Q: The target is a bacterial DUF4911 domain-containing protein with this sequence: MIFKLIDDNKKVKMVKKYYKLKRKDISIIQFIIEGYEGMATVTTTDPRAAIIQVSIIPDFLSEIKNVINDLKNKYQMEEINYPEKQQQV

The starting binder is a nanobody, numbered sequentially along its chain: QVQLQESGGGLVQPGGSLRLSCAASGRTISDFTMSWFRQAPGKEREFVAVARRRGGRTFYADSVQGRFTVSRDDAKNTVYLQMNSLKPEDTAVYYCAILEIRSRGSFQVYWGQGTQVTVSS

Modelled complex:
């Protein structure tokens, strides 16, 4: 997902969630999540540990949660707390 | 149903160029995001490039940025990958993929069978 959508929305406060994956799955999971254009972006926070950040536009949180739940049926994905950034509640 | 057929792979020397094609049949692909992935022997599949639907943005893996160009010809139901300045590290089977977004957060990915690219002196 591309920074342009965030810029078009002028500092929309994002919901950030972090997941530990299998390294081999990073690319396909990013491809799938970012296919939902205008809803979320994926950044690889730690490529060696296979930790990704999913930044979600709040209006689409429910839809992106459904995508992630479907992904968890197909891939190993563990939501984690990432200690160097505080998540908003 | 959609079927994807890659073509254009082959043996090329370092510094050379190849153009890969991915022709789709069964469905018109203009409304789908298309992507290229590659897998070298003994390695995990990795992302190469994405061409978003309807003239949307393209995005590239860092390892190919500036050397590879993805494009679409929706009238021919085909996506292309122009590969320039090829390196031995680009040796892999290249796959095209499309992402079908279904309602309620569901999705389907369709893969081609792959085309071999070998960069060797």
């Amino acid at each position: 997902m591309i920074f342009k959508l965030i810029d078009d929305n002028k500092k929309v406060k994002m919901v950030k969630k972090y997941y530990k994956l299998k390294r081999k799955d990073i690319s396909i999971i990013q491809f799938i999540i970012e296919g939902y254009e205008g809803m979320a972006t994926v950044t690889t926070t730690d490529p060696r540990a296979a930790i990704i950040q999913v930044s979600i536009i709040p209006d689409f949180l429910s839809e992106i949660k459904n995508v992630i739940n479907d992904l968890k049926n197909k891939y190993q994905m563990e939501e984690i707390n990432y200690p160097e950034k505080q998540q908003q509640v | 149903q959609v079927q994807l057929q890659e073509s254009g792979g082959g043996l090329v020397q370092p510094g050379g160029s190849l153009r890969l094609s991915c022709a789709a049949s069964g469905r018109t692909i203009s409304d789908f995001t298309m992507s290229w992935f590659r897998q070298a022997p003994g390695k995990e599949r990795e992302f190469v490039a994405v061409a978003r639907r309807r003239g949307g943005r393209t995005f590239y893996a860092d390892s190919v940025q500036g050397r590879f160009t993805v494009s679409r010809d929706d009238a021919k139901n085909t996506v292309y990958l122009q590969m320039n300045s090829l390196k031995p590290e680009d040796t892999a089977v290249y796959y095209c993929a499309i992402l079908e977004i279904r309602s309620r957060g569901s999705f389907q990915v369709y893969w081609g069978q792959g085309t071999q690219v070998t960069v060797s002196s």

Where do they meet?

A: The site is mostly helical, with target residues K24, S27, I28, F31, I32, E34 and G35 in one stretch, V67, D70, L71 and K74 in another, and Y36 and E37 in a loop. The nanobody covers target I28, F31 and I32 with S35 from CDR1, F37 and W111 from the framework, and L99, F107 and V109 from CDR3. Its R52, in CDR2, forms salt bridges with target E34 and E37. All structures and binding outcomes here are computational predictions, not measurements.

Q: The first trial is S106D+F107L, both in CDR3. How does it fare?

A: It is strongly disfavored by the calculation. Originally, the backbone of binder S106 hydrogen-bonds to target Y36, and F107 lies against target I32, D70, L71 and K74. The variant has no reliable pose. Leucine may cover less of that surface, and aspartate may repel target D70.

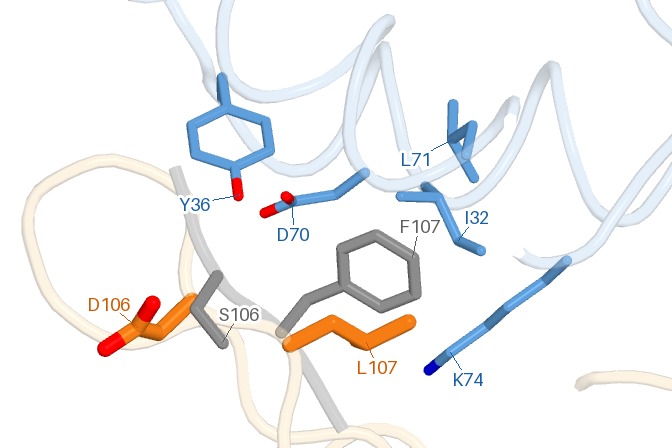
S106D+F107L near target I32, Y36, D70, L71 and K74, with old side chains gray, new ones orange and target residues blue. The close-ups each come from a single predicted structure, whose polar contacts are dashed; some don't hold up in repeat predictions, and the text doesn't count them.

Q: What about S35N+S106N, in CDR1 and CDR3?

A: The pair is predicted to weaken binding. Binder S35 rests on target F31, where a larger polar amide may fit poorly, while S106 bonds through its backbone. The model cannot place this variant confidently, so its new contacts are unknown.

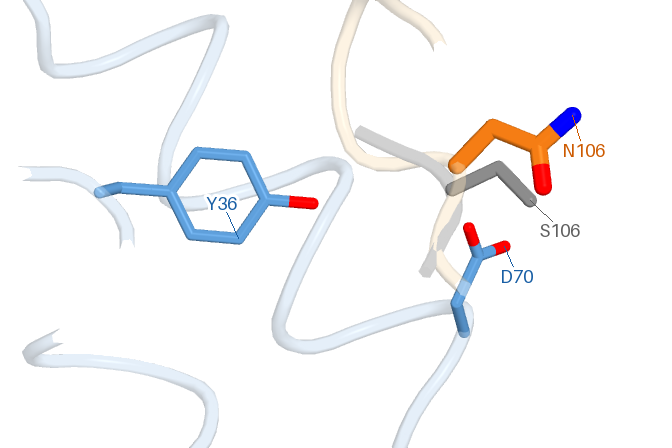
S106N with target Y36 and D70.

Q: And R52Y+L99W, in CDR2 and CDR3?

A: This comes out behind in the prediction, with no dependable pose. Tyrosine cannot reproduce the salt bridges from binder R52 to target E34 and E37. Tryptophan may also be too bulky where L99 meets target F31, I32 and G35.

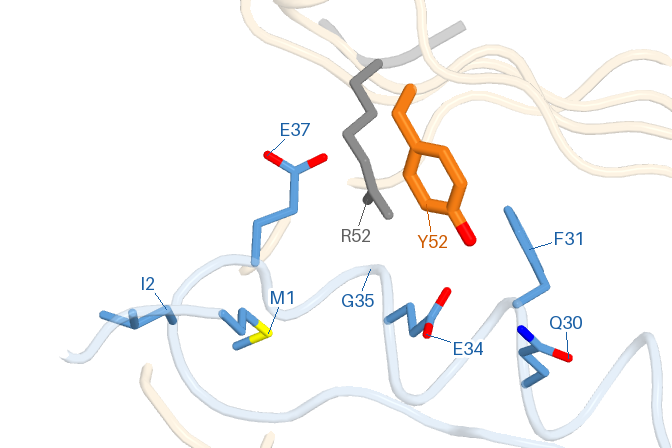
R52Y with target F31, E34, G35 and E37 among its neighbors.

Q: S35K+R52S removes a positive charge from CDR2 and adds one to CDR1. What happens?

A: The calculation disfavors it. Serine lacks arginine's charge and reach toward the target's glutamates, and lysine puts a charge where binder S35 meets the ring of target F31. Either could matter, but the pose is too uncertain to tell.

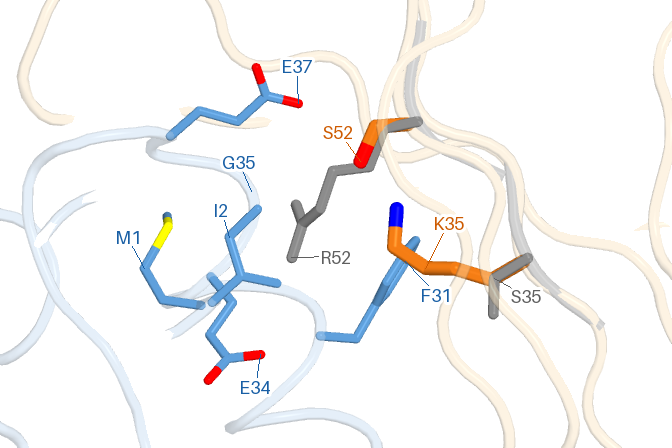
S35K+R52S laid onto the earlier design's pose, near target F31, E34 and E37.

Q: How does L99F+R104S do in CDR3?

A: It is predicted to bind more weakly, and its placement is unresolved. Binder R104 only grazes target N66, whereas L99 sits against target F31, I32 and G35. A rigid ring might fit differently there, though the two mutations cannot be separated.

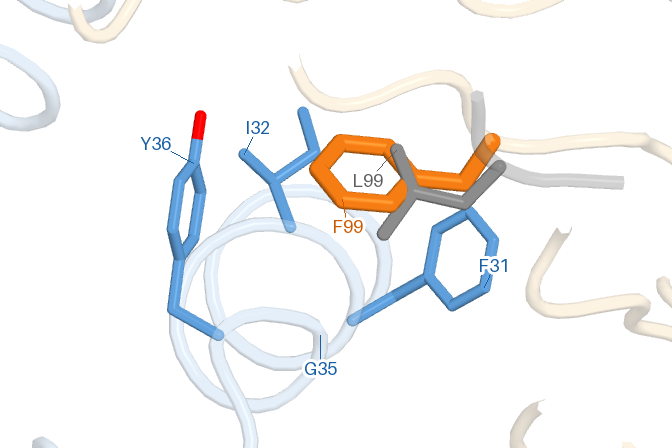
L99F with target F31, I32, G35 and Y36.

Q: What does T33A+R57S do, in CDR1 and CDR2?

A: The prediction is essentially unchanged. Binder A33 settles against target F31, which threonine only brushed, and position 57 has no lasting contact either way. Binder F47 gains packing on target S27, while R52 loses its hydrogen bond to the backbone of target E34. The starting design remains the running best.

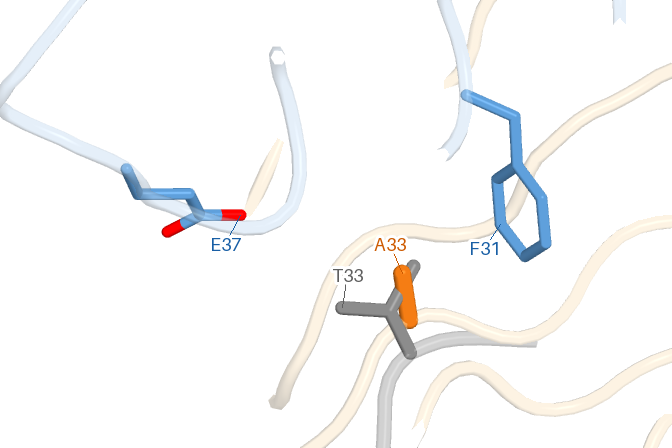
T33A with target F31 and E37.

Q: And L99Q+I101L, both in CDR3?

A: That pair comes out behind in the prediction, without a trustworthy pose. Glutamine brings a polar group to the greasy surface of target F31 and I32, a plausible cost. Leucine also changes the branching where binder I101 touches target Y36.

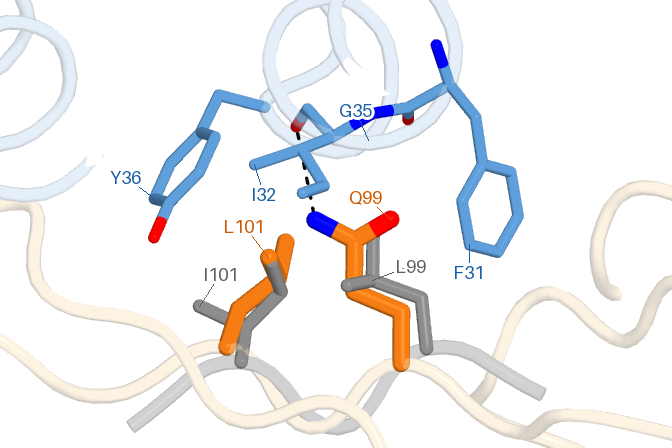
L99Q+I101L with target F31, I32, G35 and Y36.

Q: How about T33D+S35A in CDR1?

A: It is strongly favored by the calculation and becomes the running best. Both new residues lie against target F31, and alanine probably suits that ring because it has no hydroxyl to bury. Binder R52 trades its hydrogen bond to the backbone of target E34 for one to the backbone of F31, and binder R53 gains one to the backbone of target G35. Binder L99 loses touch with G35. Aspartate may help orient those arginines, but neither mutation is tested alone.

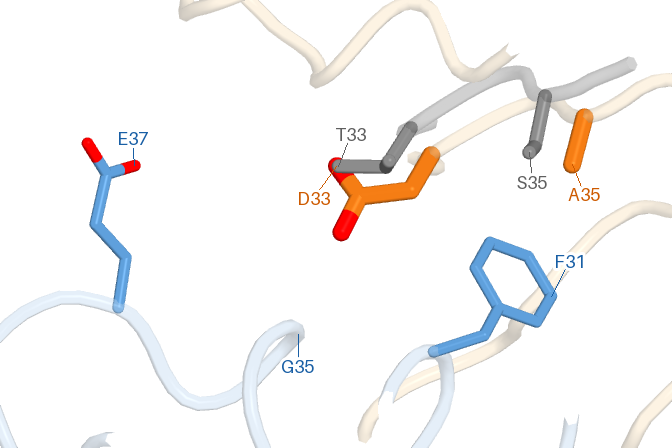
T33D+S35A with target F31, G35 and E37.

Q: On that background, what does L99E+F107H do in CDR3?

A: It is predicted to weaken binding sharply. Binder E99 still meets target F31 and I32, but now sets a charge against hydrophobic side chains. Binder H107 hydrogen-bonds to target D70 yet loses phenylalanine's contacts with V67 and K74, and the backbone bond between binder G105 and target V67 disappears. The new polar bond apparently cannot compensate.

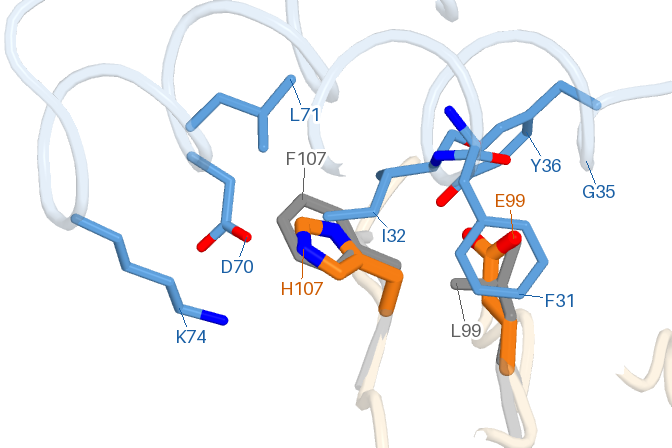
L99E+F107H with target F31, I32, D70, L71 and K74.

Q: And D31N+S103P, in CDR1 and CDR3?

A: The calculation sees little difference, so neither is kept. Binder position 31 has no stable target contact before or after, and P103 merely skims target E63, where serine had no regular partner.

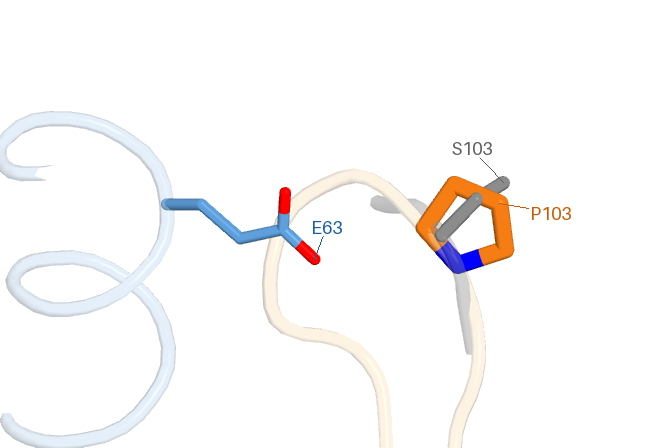
S103P with target E63.

Q: What follows from D33K+I101L, in CDR1 and CDR3?

A: It comes out far behind in the prediction. Binder K33 still touches target F31, and L101 keeps isoleucine's contacts with target G35 and Y36. However, binder R52 and R53 lose their hydrogen bonds to the target backbone. Reversing the charge may push those arginines away, although the leucine could contribute too.

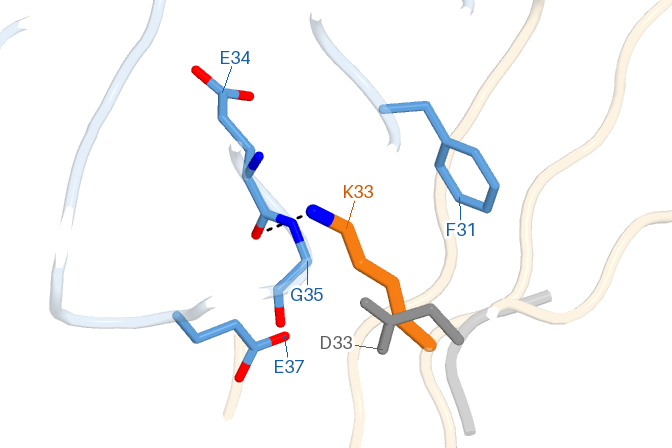
D33K with target F31, E34, G35 and E37.

Q: How does L99N+R102T fare in CDR3?

A: The calculation disfavors it heavily. Binder N99 stays on target F31 but exchanges leucine's packing on I32 for a hydrogen bond to its backbone. T102 gives up arginine's faint contact with target Y36. The bonds from binder R52 to target F31 and binder G105 to target V67 also vanish. Lost hydrophobic cover is a likely cause.

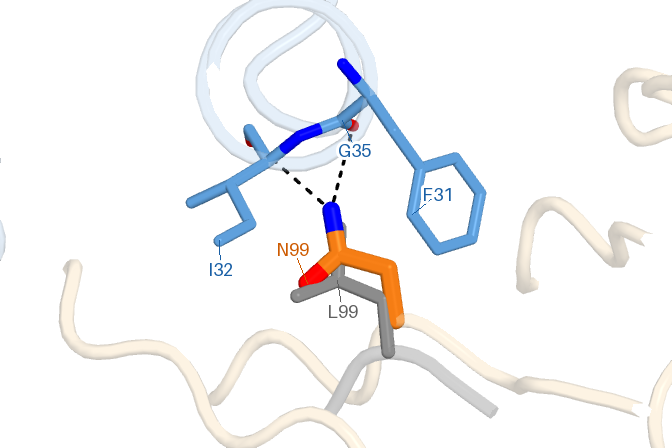
L99N with target F31, I32 and G35.

Q: What about R57S+R104G, in CDR2 and CDR3?

A: The prediction stays about level, and the running best stands. Binder R57 only brushes target M1 and E37, and serine lets those go. Position 104 hydrogen-bonds to target N66 through its backbone, which glycine does as well. Neither arginine side chain seems essential.

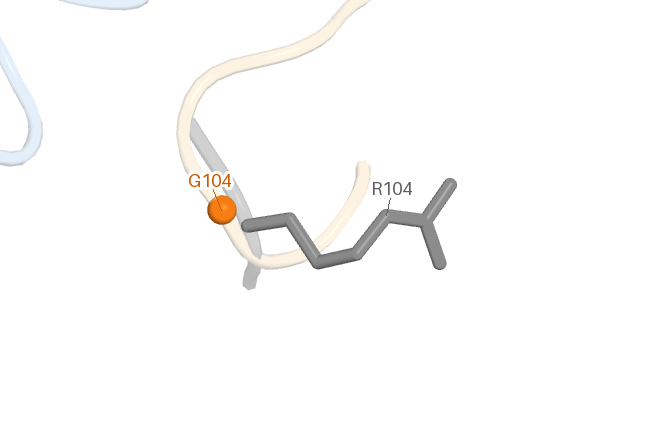
R104G, with no target residue near enough to draw.

Q: And F32M+M34P in CDR1?

A: This is predicted to strengthen binding, and both are carried forward. Neither binder position has a persistent target contact, before or after, so contacts do not explain the gain. Proline might stiffen the loop between binder D33 and A35, but that is conjecture.

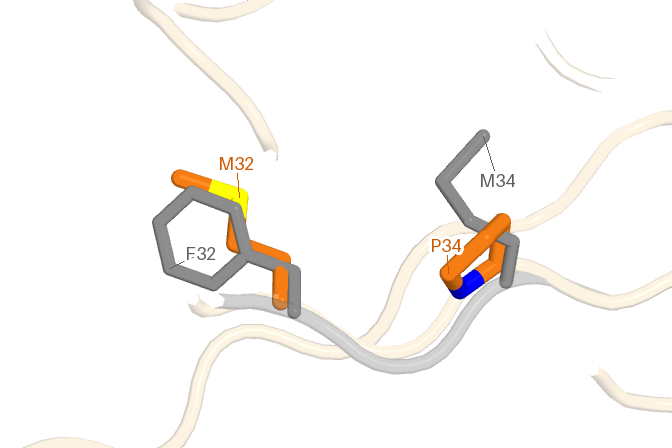
F32M+M34P, with no target residue close enough to show.

Q: What does D33S+R104G do, in CDR1 and CDR3?

A: It comes out behind the running best in the prediction. Binder S33 grazes target F31 much as aspartate does, and G104 makes a backbone bond to target N66, which arginine here hardly touches. Binder R52 and R53 again lose their bonds to the backbone of target F31 and G35. Since R104G appeared in a neutral pair earlier, losing the aspartate is the likelier cause.

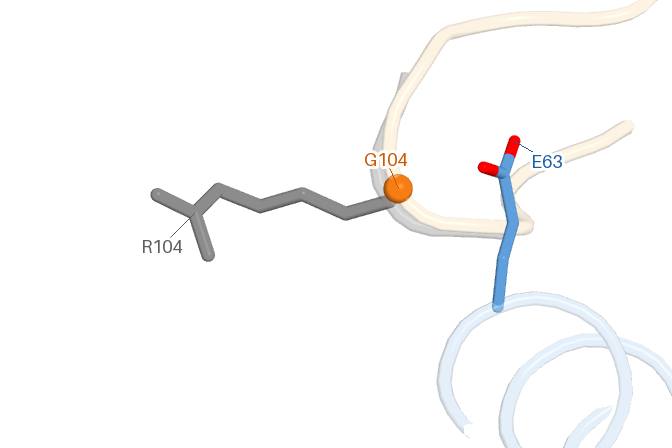
R104G with target E63.

Q: How about R57T+Q108T, in CDR2 and CDR3?

A: The calculation favors it, making it the running best. Binder R57 had only a glancing contact with target E37, Q108 had no consistent one, and neither threonine holds onto the target. The contacts leave this improvement unexplained.

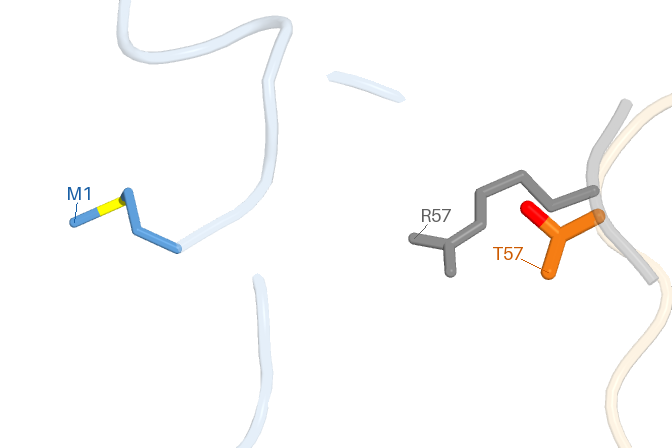
R57T with target M1.

Q: And L99F+F107M in CDR3?

A: Predicted binding is about the same, although the pose shifts, and the pair is not kept. Binder F99 retains target F31 and I32, while M107 keeps I32 but loses V67, D70 and L71. Binder A35 and F37 slip off target F31, and F37 also leaves target S27. In exchange, binder D33 meets target F31, binder F47 meets target I28, and binder R53 forms a salt bridge with target E37. These changes may roughly cancel.

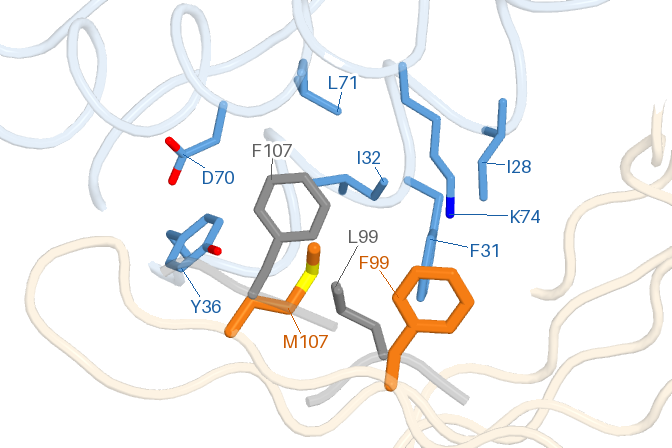
L99F+F107M with target F31, I32, D70, L71 and K74.

Q: What happens with D31N+R104L, in CDR1 and CDR3?

A: It comes out ahead in the prediction and is adopted. Binder position 31 still has no stable contact, and L104 drops arginine's light touch on target E63 and N66. Binder V109 gains packing on target I28, while binder S106 loses its backbone bond to target Y36. A small resettling of CDR3 could be responsible, but neither mutation is isolated.

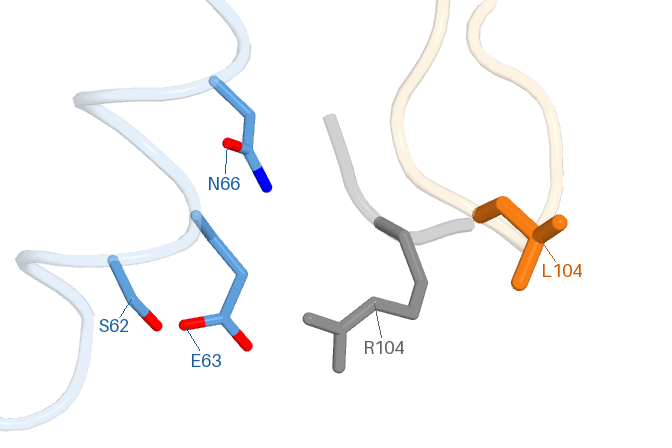
R104L with target S62, E63 and N66.

Q: Which design is best overall?

A: That last one, which is predicted to bind far more strongly than the start and has a confidently modelled interface. It carries D31N+F32M+T33D+M34P+S35A+R57T+R104L+Q108T, giving this sequence: QVQLQESGGGLVQPGGSLRLSCAASGRTISNMDPAWFRQAPGKEREFVAVARRRGGTTFYADSVQGRFTVSRDDAKNTVYLQMNSLKPEDTAVYYCAILEIRSLGSFTVYWGQGTQVTVSS

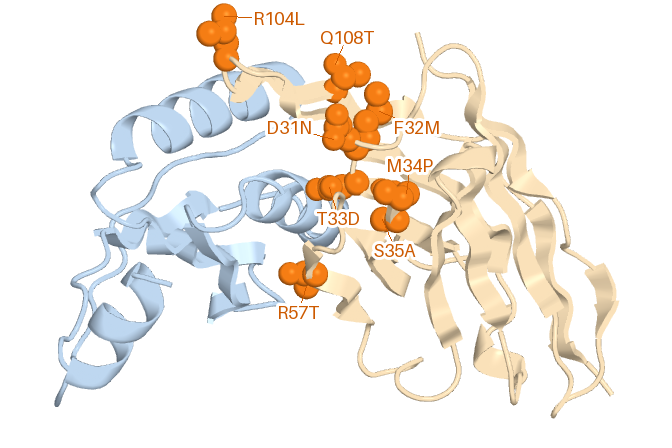
The final complex, with the target pale blue, the binder pale orange and side chains that differ from the start as orange spheres.

Q: So what does this target want from a binder?

A: The predictions favor hydrophobic cover over target I28, F31 and I32. Binder A35, F37, V50 and L99 surround F31, while V109 and W111 cover I28. Binder F107 spans target I32, V67, D70, L71 and K74, and I101 lies on target G35 and Y36. Around this core, binder E44 rests on target K24, R52 hydrogen-bonds to the backbone of target F31, and the backbone of G105 bonds to target Y36.

On the binder, the favored choices are a small nonpolar residue at 35, arginine at 52, leucine at 99 and phenylalanine at 107, although a hydrophobic swap at the last two together is tolerated in a shifted pose. Aspartate is preferred at 33, possibly because it supports the CDR2 arginines. Positions 31, 57 and 104 leave more freedom.

The predictions argue against polar or charged residues at 99, larger polar ones at 35, lysine at 33, replacing R52, and trading hydrophobic packing for a hydrogen bond. Every mutation comes paired with another, so these preferences are inferences, firmest where several trials agree.